# Fitting a minibinder to a TetR family regulator

Lysine and arginine pose a double problem for a binder: their tips are charged and well hydrated, while their stems are flexible and greasy. Both crowd this site on a bacterial TetR family transcriptional regulator, the target of a 77-residue minibinder. All structures and binding effects here are computed, and none has been tested experimentally.

Target sequence: MANNEAATEPRGRGRPVVPKEELIAKIREASLSLLLSQGYSAMTMDAVAKQAGVSKKTLYRFAGNREDLAEQIVRGWTDSFVPLFMQDAKTKDEFYQLLENNLTIMSHKVLSAEAAGLFCLLSSEFPGRELLLPRYQACGIERGRALLTEWLSRHQAFLPLPDAAQTSDLLLSMVMAEPLRQIALKLAPPAPDYPVQARIRAAVALLKR

Starting binder: GNFTEEQLDLIERFYDAFMAQFLKEHPDEPDGGISLEEEDEKFYKAAFEFLKKYYPEAVELYKAYFKAQKEELRRRQ

Computed backbone of the complex, before any changes:
Amino acid sequence: MANNEAATEPRGRGRPVVPKEELIAKIREASLSLLLSQGYSAMTMDAVAKQAGVSKKTLYRFAGNREDLAEQIVRGWTDSFVPLFMQDAKTKDEFYQLLENNLTIMSHKVLSAEAAGLFCLLSSEFPGRELLLPRYQACGIERGRALLTEWLSRHQAFLPLPDAAQTSDLLLSMVMAEPLRQIALKLAPPAPDYPVQARIRAAVALLKR
Amino acid sequence: GNFTEEQLDLIERFYDAFMAQFLKEHPDEPDGGISLEEEDEKFYKAAFEFLKKYYPEAVELYKAYFKAQKEELRRRQ
């Protein structure tokens, strides 16, 4: 039985508008899927538009080229961290509770199958890697570290640190970088099956001492 | 036919440049939805004029690519 390939929504003045966030999510998902399954050369604007089921005009309004698409993947993850670090603690106990919670949420994104897959891809050589790597670093790793660093600095009263940036770097290395290495090497399952809470609790306990 | 990686890269560079100009000149162009609808005649005319002006070395390549895409779309109906 053959079906006509028709628009999912009718054209015209009364046509429901798809929320912008839903379109962005479809584009990001298609981009990541192509990138991880077929590599960077396959993640073209045309291929992403076809897989996401969006017009090229829609796609180009959100990203001017495929390097922008790759950035959007990483930025989508780290955008979700911003509200976490807008919450300030009122007590020392609350400070450590928020720290563990924020690290847990970050770890679930960073150690996901998709994020670990992107890490593995960027660990290999391919044409265009030199354009992607700085965006990955700036919009991902450095952005996440900067959020934590500023948050720790604002809470110096509860945890005095001579170098909040260095503490952030070491803390994220303990709770994310080593697990990511294990996951990327297939020595451990990605989140949520990776036991992030025990590691985070242990790392934070070191700060309390 | 198949297209080489270099030919596909040239087509994408053309599209990126054209779309940057087209959206700048048509800020009221409606957002597309979840749709596989082809762009209208005005869009393709503008794309071809841009191609001839800024990517003249790619005119025959783009015609071949466009024809191949239309044939592919027709087979999938």
């Amino acid at each position: 039985m053959a079906n006509n390939e028709a628009a999912t929504e009718p054209r015209g003045r009364g046509r429901p508008v798809v929320p912008k966030e839903e379109l962005i999510a479809k584009i990001r998902e298609a981009s990541l899927s192509l990138l991880l399954s077929q590599g960077y050369s396959a993640m073209t604007m045309d291929a992403v538009a076809k897989q996401a089921g969006v017009s090229k005009k829609t796609l180009y309004r959100f990203a001017g080229n495929r390097e922008d698409l790759a950035e959007q993947i990483v930025r989508g993850w780290t955008d979700s961290f911003v509200p976490l670090f807008m919450q300030d603690a009122k007590t020392k106990d609350e400070f450590y509770q928020l720290l563990e919670n924020n690290l847990t949420i970050m770890s679930h994104k960073v150690l996901s199958a998709e994020a670990a897959g992107l890490f593995c891809l960027l660990s290999s050589e391919f044409p265009g890697r030199e354009l992607l790597l700085p965006r990955y670093q700036a919009c991902g790793i450095e952005r996440g570290r900067a959020l934590l660093t500023e948050w720790l600095s604002r809470h110096q009263a509860f945890l005095p640190l001579p170098d909040a940036a260095q503490t952030s770097d070491l803390l994220l290395s303990m709770v994310m970088a080593e697990p990511l290495r294990q996951i990327a090497l297939k020595l451990a399952p990605p989140a949520p099956d990776y036991p992030v809470q025990a590691r985070i609790r242990a790392a934070v306990a070191l700060l309390k001492r | 036919g198949n297209f080489t990686e270099e030919q596909l890269d040239l087509i994408e560079r053309f599209y990126d440049a054209f779309m940057a100009q087209f959206l700048k000149e048509h800020p009221d162009e409606p957002d597309g939805g979840i749709s596989l609808e082809e762009e209208d005649e005005k869009f393709y005319k503008a794309a071809f004029e841009f191609l001839k002006k800024y990517y003249p070395e790619a005119v025959e390549l783009y015609k071949a690519y466009f024809k191949a895409q239309k044939e592919e779309l027709r087979r999938r109906q």

Each mutant is made from, and compared with, the current lead, the best design so far. Mutated positions always belong to the binder.

## Mutant 1

Q: Do F to I at position 22 and E to I at position 39 disrupt association? The original helical residues graze target K57 and K56, respectively.

A: Yes, severe disruption is predicted, with no reliable bound arrangement. Removing an acid near lysines may contribute, though the mutations cannot be separated.

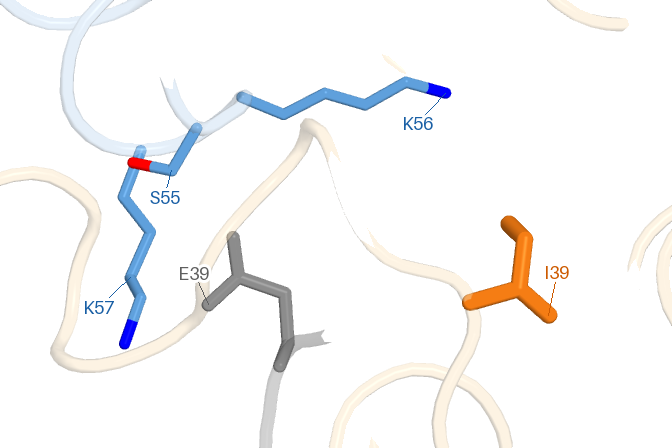
E to I at position 39, overlaid on the earlier pose near target K56 and K57, with the old side chain gray, the new orange and target residues blue. The close-ups each come from a single predicted structure, whose polar contacts are dashed; only those that persist from model to model count as bonds in the text.

## Mutant 2

Q: Do D to Y at position 16 and G to L at position 32 tend to improve or spoil binding? D16 hydrogen-bonds to target Y60 and rests against N65; G32 skims target S55 and T58.

A: They are predicted to spoil it badly. No convincing complex forms, perhaps because a hydrogen bond is sacrificed and both replacements need more room.

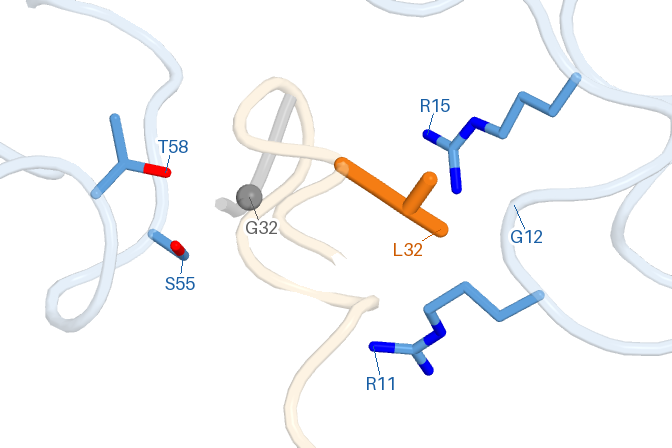
G to L at position 32, with target R15, S55 and T58.

## Mutant 3

Q: P30 brushes target R61, and Y65 hydrogen-bonds to target D46. Quick check on P to Q at position 30 with Y to R at position 65: gain, loss, or wash?

A: A large predicted loss, leaving the binder's placement uncertain. Losing proline may loosen the loop, or arginine may suit this positive surface poorly.

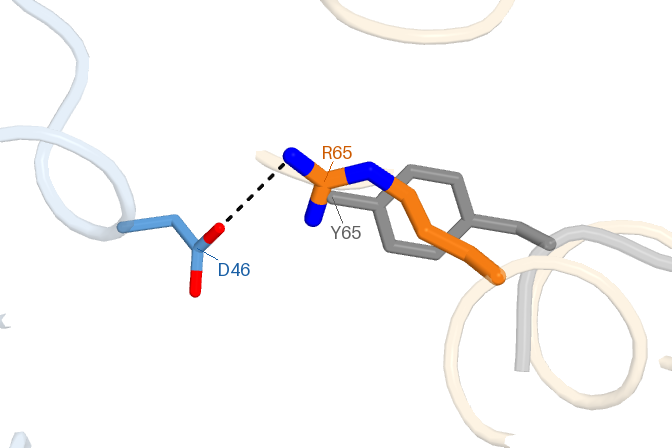
Y to R at position 65, with target D46.

## Mutant 4

Q: What do D to T at position 16 and E to W at position 29 do to affinity? D16 engages target Y60, while E29, in the loop, salt-bridges target K57.

A: They sharply lower predicted affinity, and no dependable pose emerges. Removing both acids probably weakens the electrostatic match.

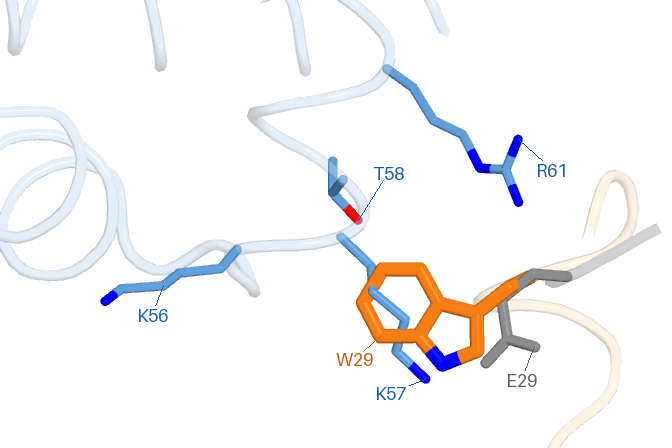
E to W at position 29, overlaid on the earlier pose near target K57 and R61.

## Mutant 5

Q: Do E to Y at position 12 and E to Y at position 29 disrupt association? E12 lies against target T44 and hydrogen-bonds to the M45 backbone; E29 pairs with target K57.

A: Yes, modeled association suffers greatly. The binder finds no clear seat, suggesting that tyrosine cannot replace at least one of these carboxylates.

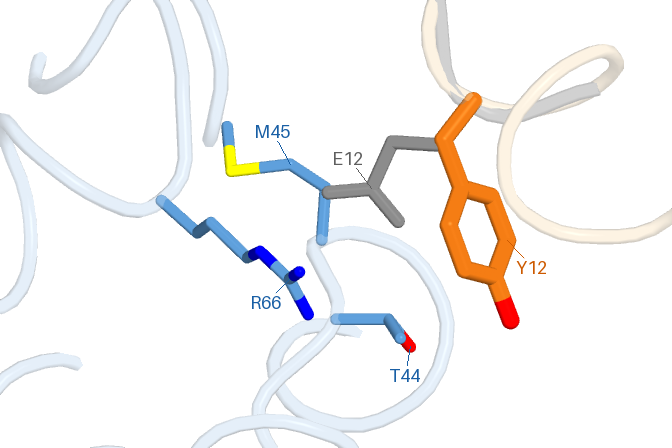
E to Y at position 12, overlaid on the earlier pose near target T44, M45 and R66.

## Mutant 6

Q: Would F to Y at position 22 and G to N at position 32 improve or spoil binding? F22 lightly touches target K57, as G32 does target S55 and T58.

A: They improve predicted binding, and this mutant becomes the current lead. Y22 still grazes target K57, and N32 brushes target R15 and V18. Binder E29 loses its packing against target K57, but binder D31 gains hydrogen bonds to target S55 and T58. A better-seated loop may explain the benefit, with neither mutation individually credited.

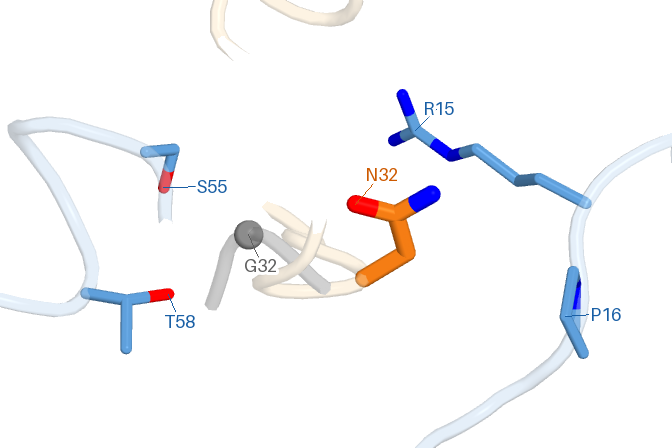
G to N at position 32, with target R15, S55 and T58.

## Mutant 7

Q: L23, in the first helix, nestles against target Y60 and R61; N32 skims target R15 and V18. Is L to E at position 23 with N to E at position 32 a gain, loss, or wash?

A: A heavy computed loss, without a trustworthy complex. Even on a positive target, charge may be costly where leucine supplied nonpolar packing.

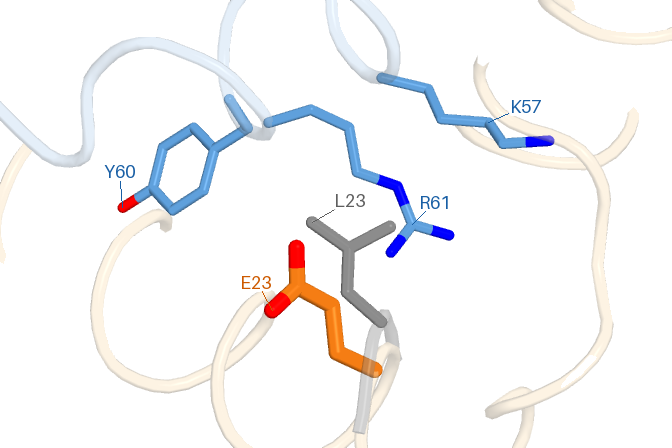
L to E at position 23, with target K57, Y60 and R61.

## Mutant 8

Q: How do L to Y at position 23 and D to L at position 31 affect affinity? Binder L23 meets target Y60 and R61; D31 hydrogen-bonds to target S55 and T58 and salt-bridges R61.

A: Expected affinity falls steeply, and the binding geometry is unresolved. Leucine cannot make aspartate's polar bonds, and tyrosine may crowd its neighbors.

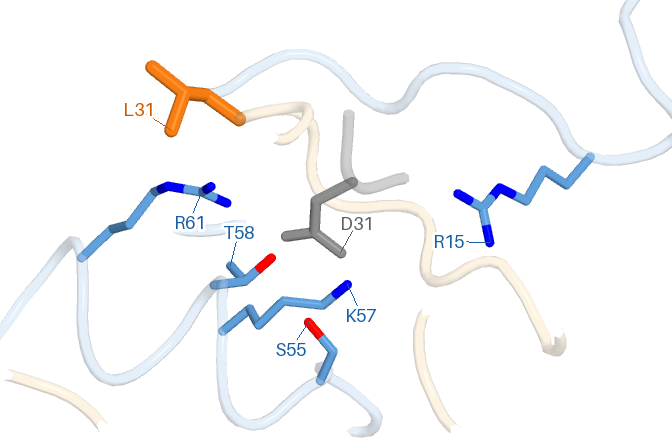
D to L at position 31, overlaid on the earlier pose near target S55, T58 and R61.

## Mutant 9

Q: Do F to L at position 48 and L to D at position 73 disrupt association? Neither original residue, in the second and third helices respectively, consistently contacts the target.

A: No, association is predicted to improve, and both mutations enter the current lead. L48 stays off the interface, while D73 salt-bridges target K50, a plausible source of the gain. Binder Y15 also gains contact with target Y60, as do binder L23 and P30 with target K57.

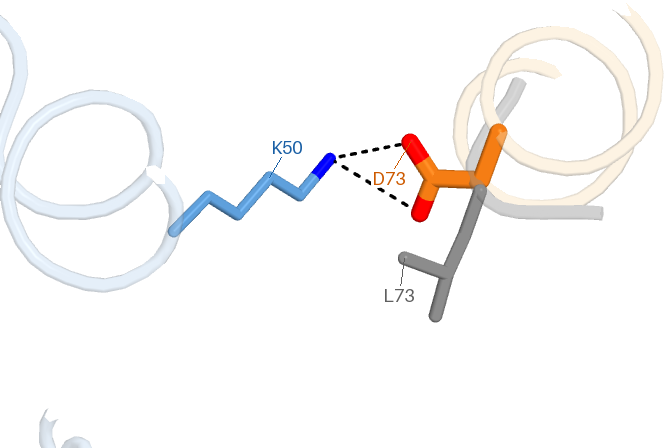
L to D at position 73 beside target K50, with the old binder overlaid on the new pose.

## Mutant 10

Q: Do E to Q at position 5 and F to L at position 43 tend to help or spoil binding? E5 has no lasting target contact; F43 leans on target K57.

A: They help modeled binding, and both are carried forward. Q5 remains uninvolved and L43 only grazes target K56 and K57, so the contacts do not explain the improvement.

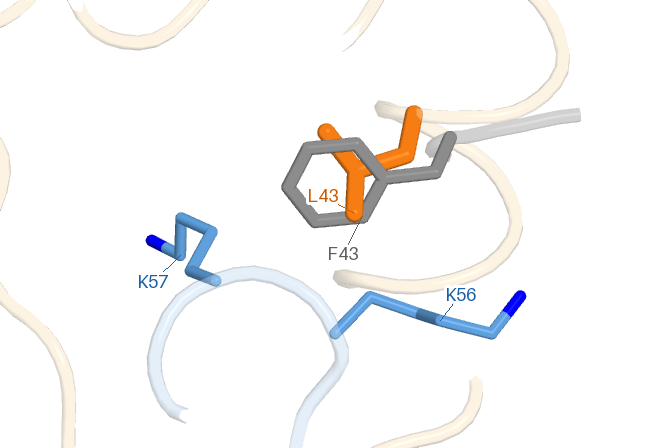
F to L at position 43, with target K56 and K57.

## Mutant 11

Q: E12 now salt-bridges target R66, and E29 still pairs with target K57. Gain, loss, or wash for E to Y at position 12 with E to W at position 29?

A: A large predicted loss, with no credible docking. Forfeiting both salt bridges is the likely reason.

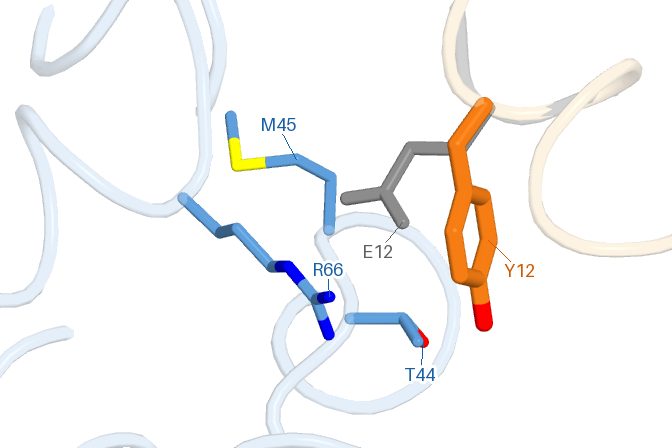
E to Y at position 12, overlaid on the earlier pose beside target T44 and R66.

## Mutant 12

Q: What do F to A at position 14 and N to G at position 32 do to affinity? F14 lacks steady target contact; N32 brushes target R15, V17 and V18.

A: Predicted affinity holds about steady, so the current lead stays. The binder shifts, with G32 grazing target R15. Binder D31 trades its salt bridge with target R61 for one with R15 and loosens its hold on T58, while binder Y22 and I34 gain contacts. These changes may cancel.

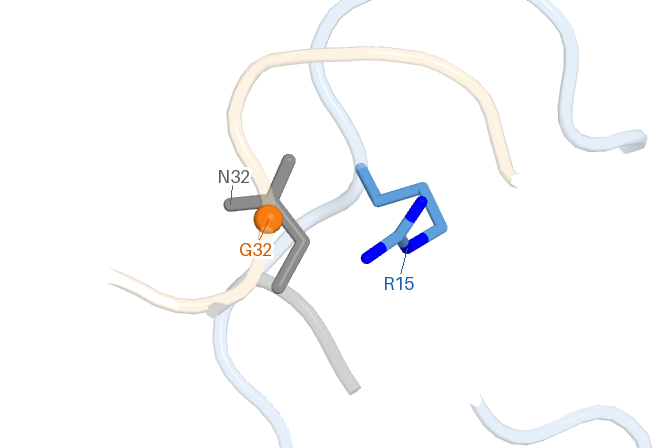
N to G at position 32, with target R15.

## Mutant 13

Q: Do N to G at position 32 and I to Y at position 34 disrupt association? Both original loop residues lightly touch target loops, including V18.

A: No, computed association is essentially unaffected, and neither mutation is kept. G32 loses contact, Y34 rests on target V18, and binder S35 gains a backbone hydrogen bond to target G53. This stretch seems adaptable.

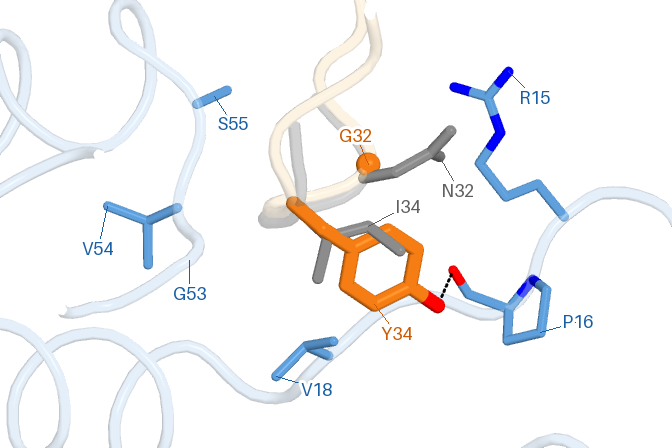
I to Y at position 34 and N to G at position 32, with target R15, V18 and G53.

## Mutant 14

Q: Would L to Q at position 36 and Y to I at position 65 improve or spoil binding? L36 lies against target R15; Y65 hydrogen-bonds to target D46.

A: Seemingly neither, by prediction, and the current lead stands. Q36 retains the packing, but the bond to target D46 disappears, as do some contacts from binder D31 and G33. The tyrosine's bond appears dispensable.

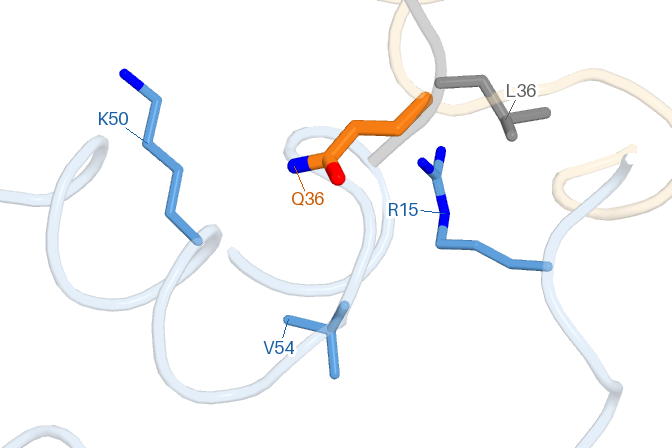
L to Q at position 36, with target R15, K50 and V54.

## Mutant 15

Q: D31 bonds to target S55, T58 and R61, and D73 to target K50. Quick check on D to V at position 31 with D to Q at position 73: gain, loss, or wash?

A: A predicted loss. V31 packs against target T58 and R61 without polar bonds, and Q73 disengages. New contacts from binder G33 and I34 apparently cannot compensate for the missing acids.

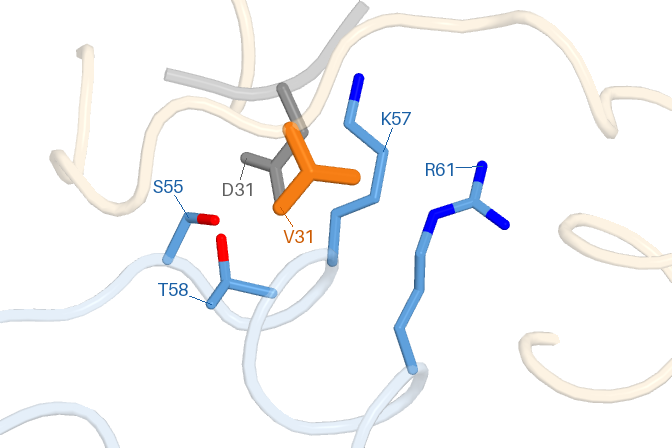
D to V at position 31, with target S55, T58 and R61.

## Mutant 16

Q: What do D to T at position 16 and Y to M at position 65 do to affinity? The originals hydrogen-bond to target Y60 and D46, respectively.

A: They lower modeled affinity. T16 merely skims target Y60, G64 and N65, and M65 makes no steady contact. Since mutant 14 tolerates losing Y65, position 16 is the likelier cause.

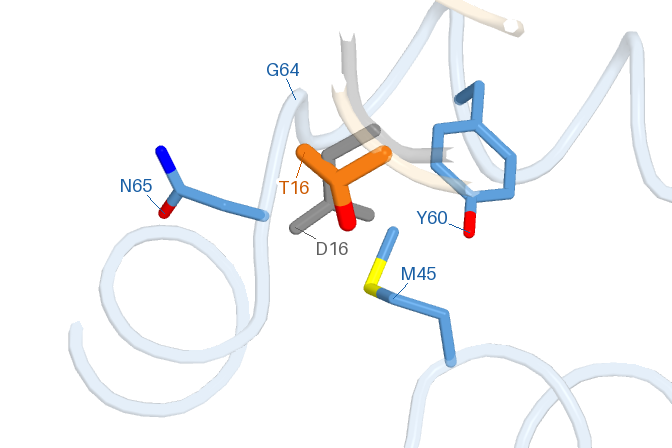
D to T at position 16, with target Y60, G64 and N65.

## Mutant 17

Q: Do Y to R at position 15 and D to F at position 31 disrupt association? Y15 rests on target Y60, while D31 links target S55, T58 and R61.

A: Yes, predicted association is much weaker. The new arginine salt-bridges target D46 but approaches positively charged target K56. F31 presses against target L23, T58 and R61. Charge repulsion and lost polar bonds probably outweigh the added contacts.

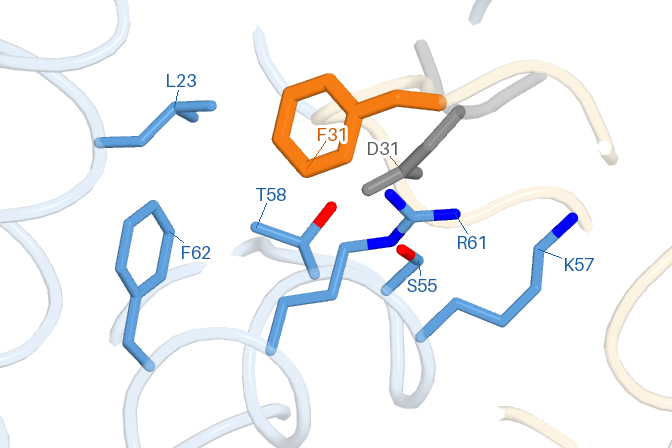
D to F at position 31, with target L23, T58 and R61.

## Mutant 18

Q: Do I to Y at position 34 and S to E at position 35 tend to improve or spoil binding? Both originals skim target G53 through S55, and I34 also brushes target V18.

A: They are predicted to do neither, leaving the current lead in place. Y34 settles against target V18, while E35 nears target K50 without a salt bridge, perhaps too loosely to matter.

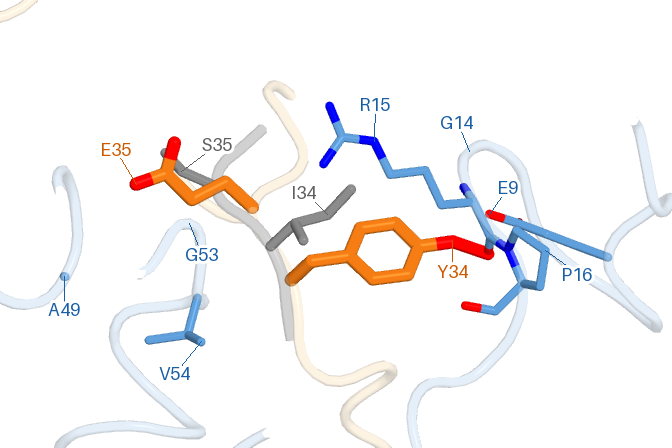
I to Y at position 34 and S to E at position 35, with target R15, A49, G53 and V54.

## What the target wants

The best design is mutant 10, predicted to bind far better than the start. It combines the mutations of mutants 6, 9 and 10.

Final binder: GNFTQEQLDLIERFYDAFMAQYLKEHPDEPDNGISLEEEDEKLYKAALEFLKKYYPEAVELYKAYFKAQKEEDRRRQ

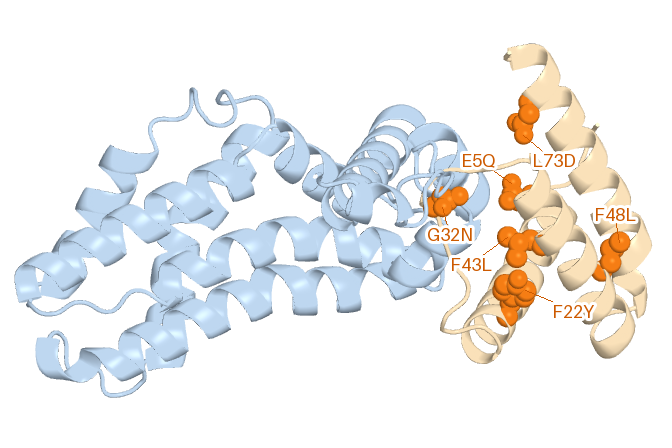
The final complex, with the target pale blue, the binder pale orange and side chains that differ from the start as orange spheres.

The predictions favor acids with specific partners: binder E12 with target R66, binder E29 and E39 with target K57, and binder D73 with target K50. They also favor aspartate at binder position 16, facing target Y60, and at position 31, joining target S55, T58 and R61. Binder Y15, M19 and L23 supply aromatic and aliphatic packing around target Y60.

Binder positions 32, 34, 35, 36 and 65 accept some substitutions. Because mutations come in pairs, individual preferences remain inferences. Within that limit, the predictions favor keeping leucine at position 23, avoiding arginine at positions 15 and 65, and not trading the paired acids for aromatic or greasy side chains.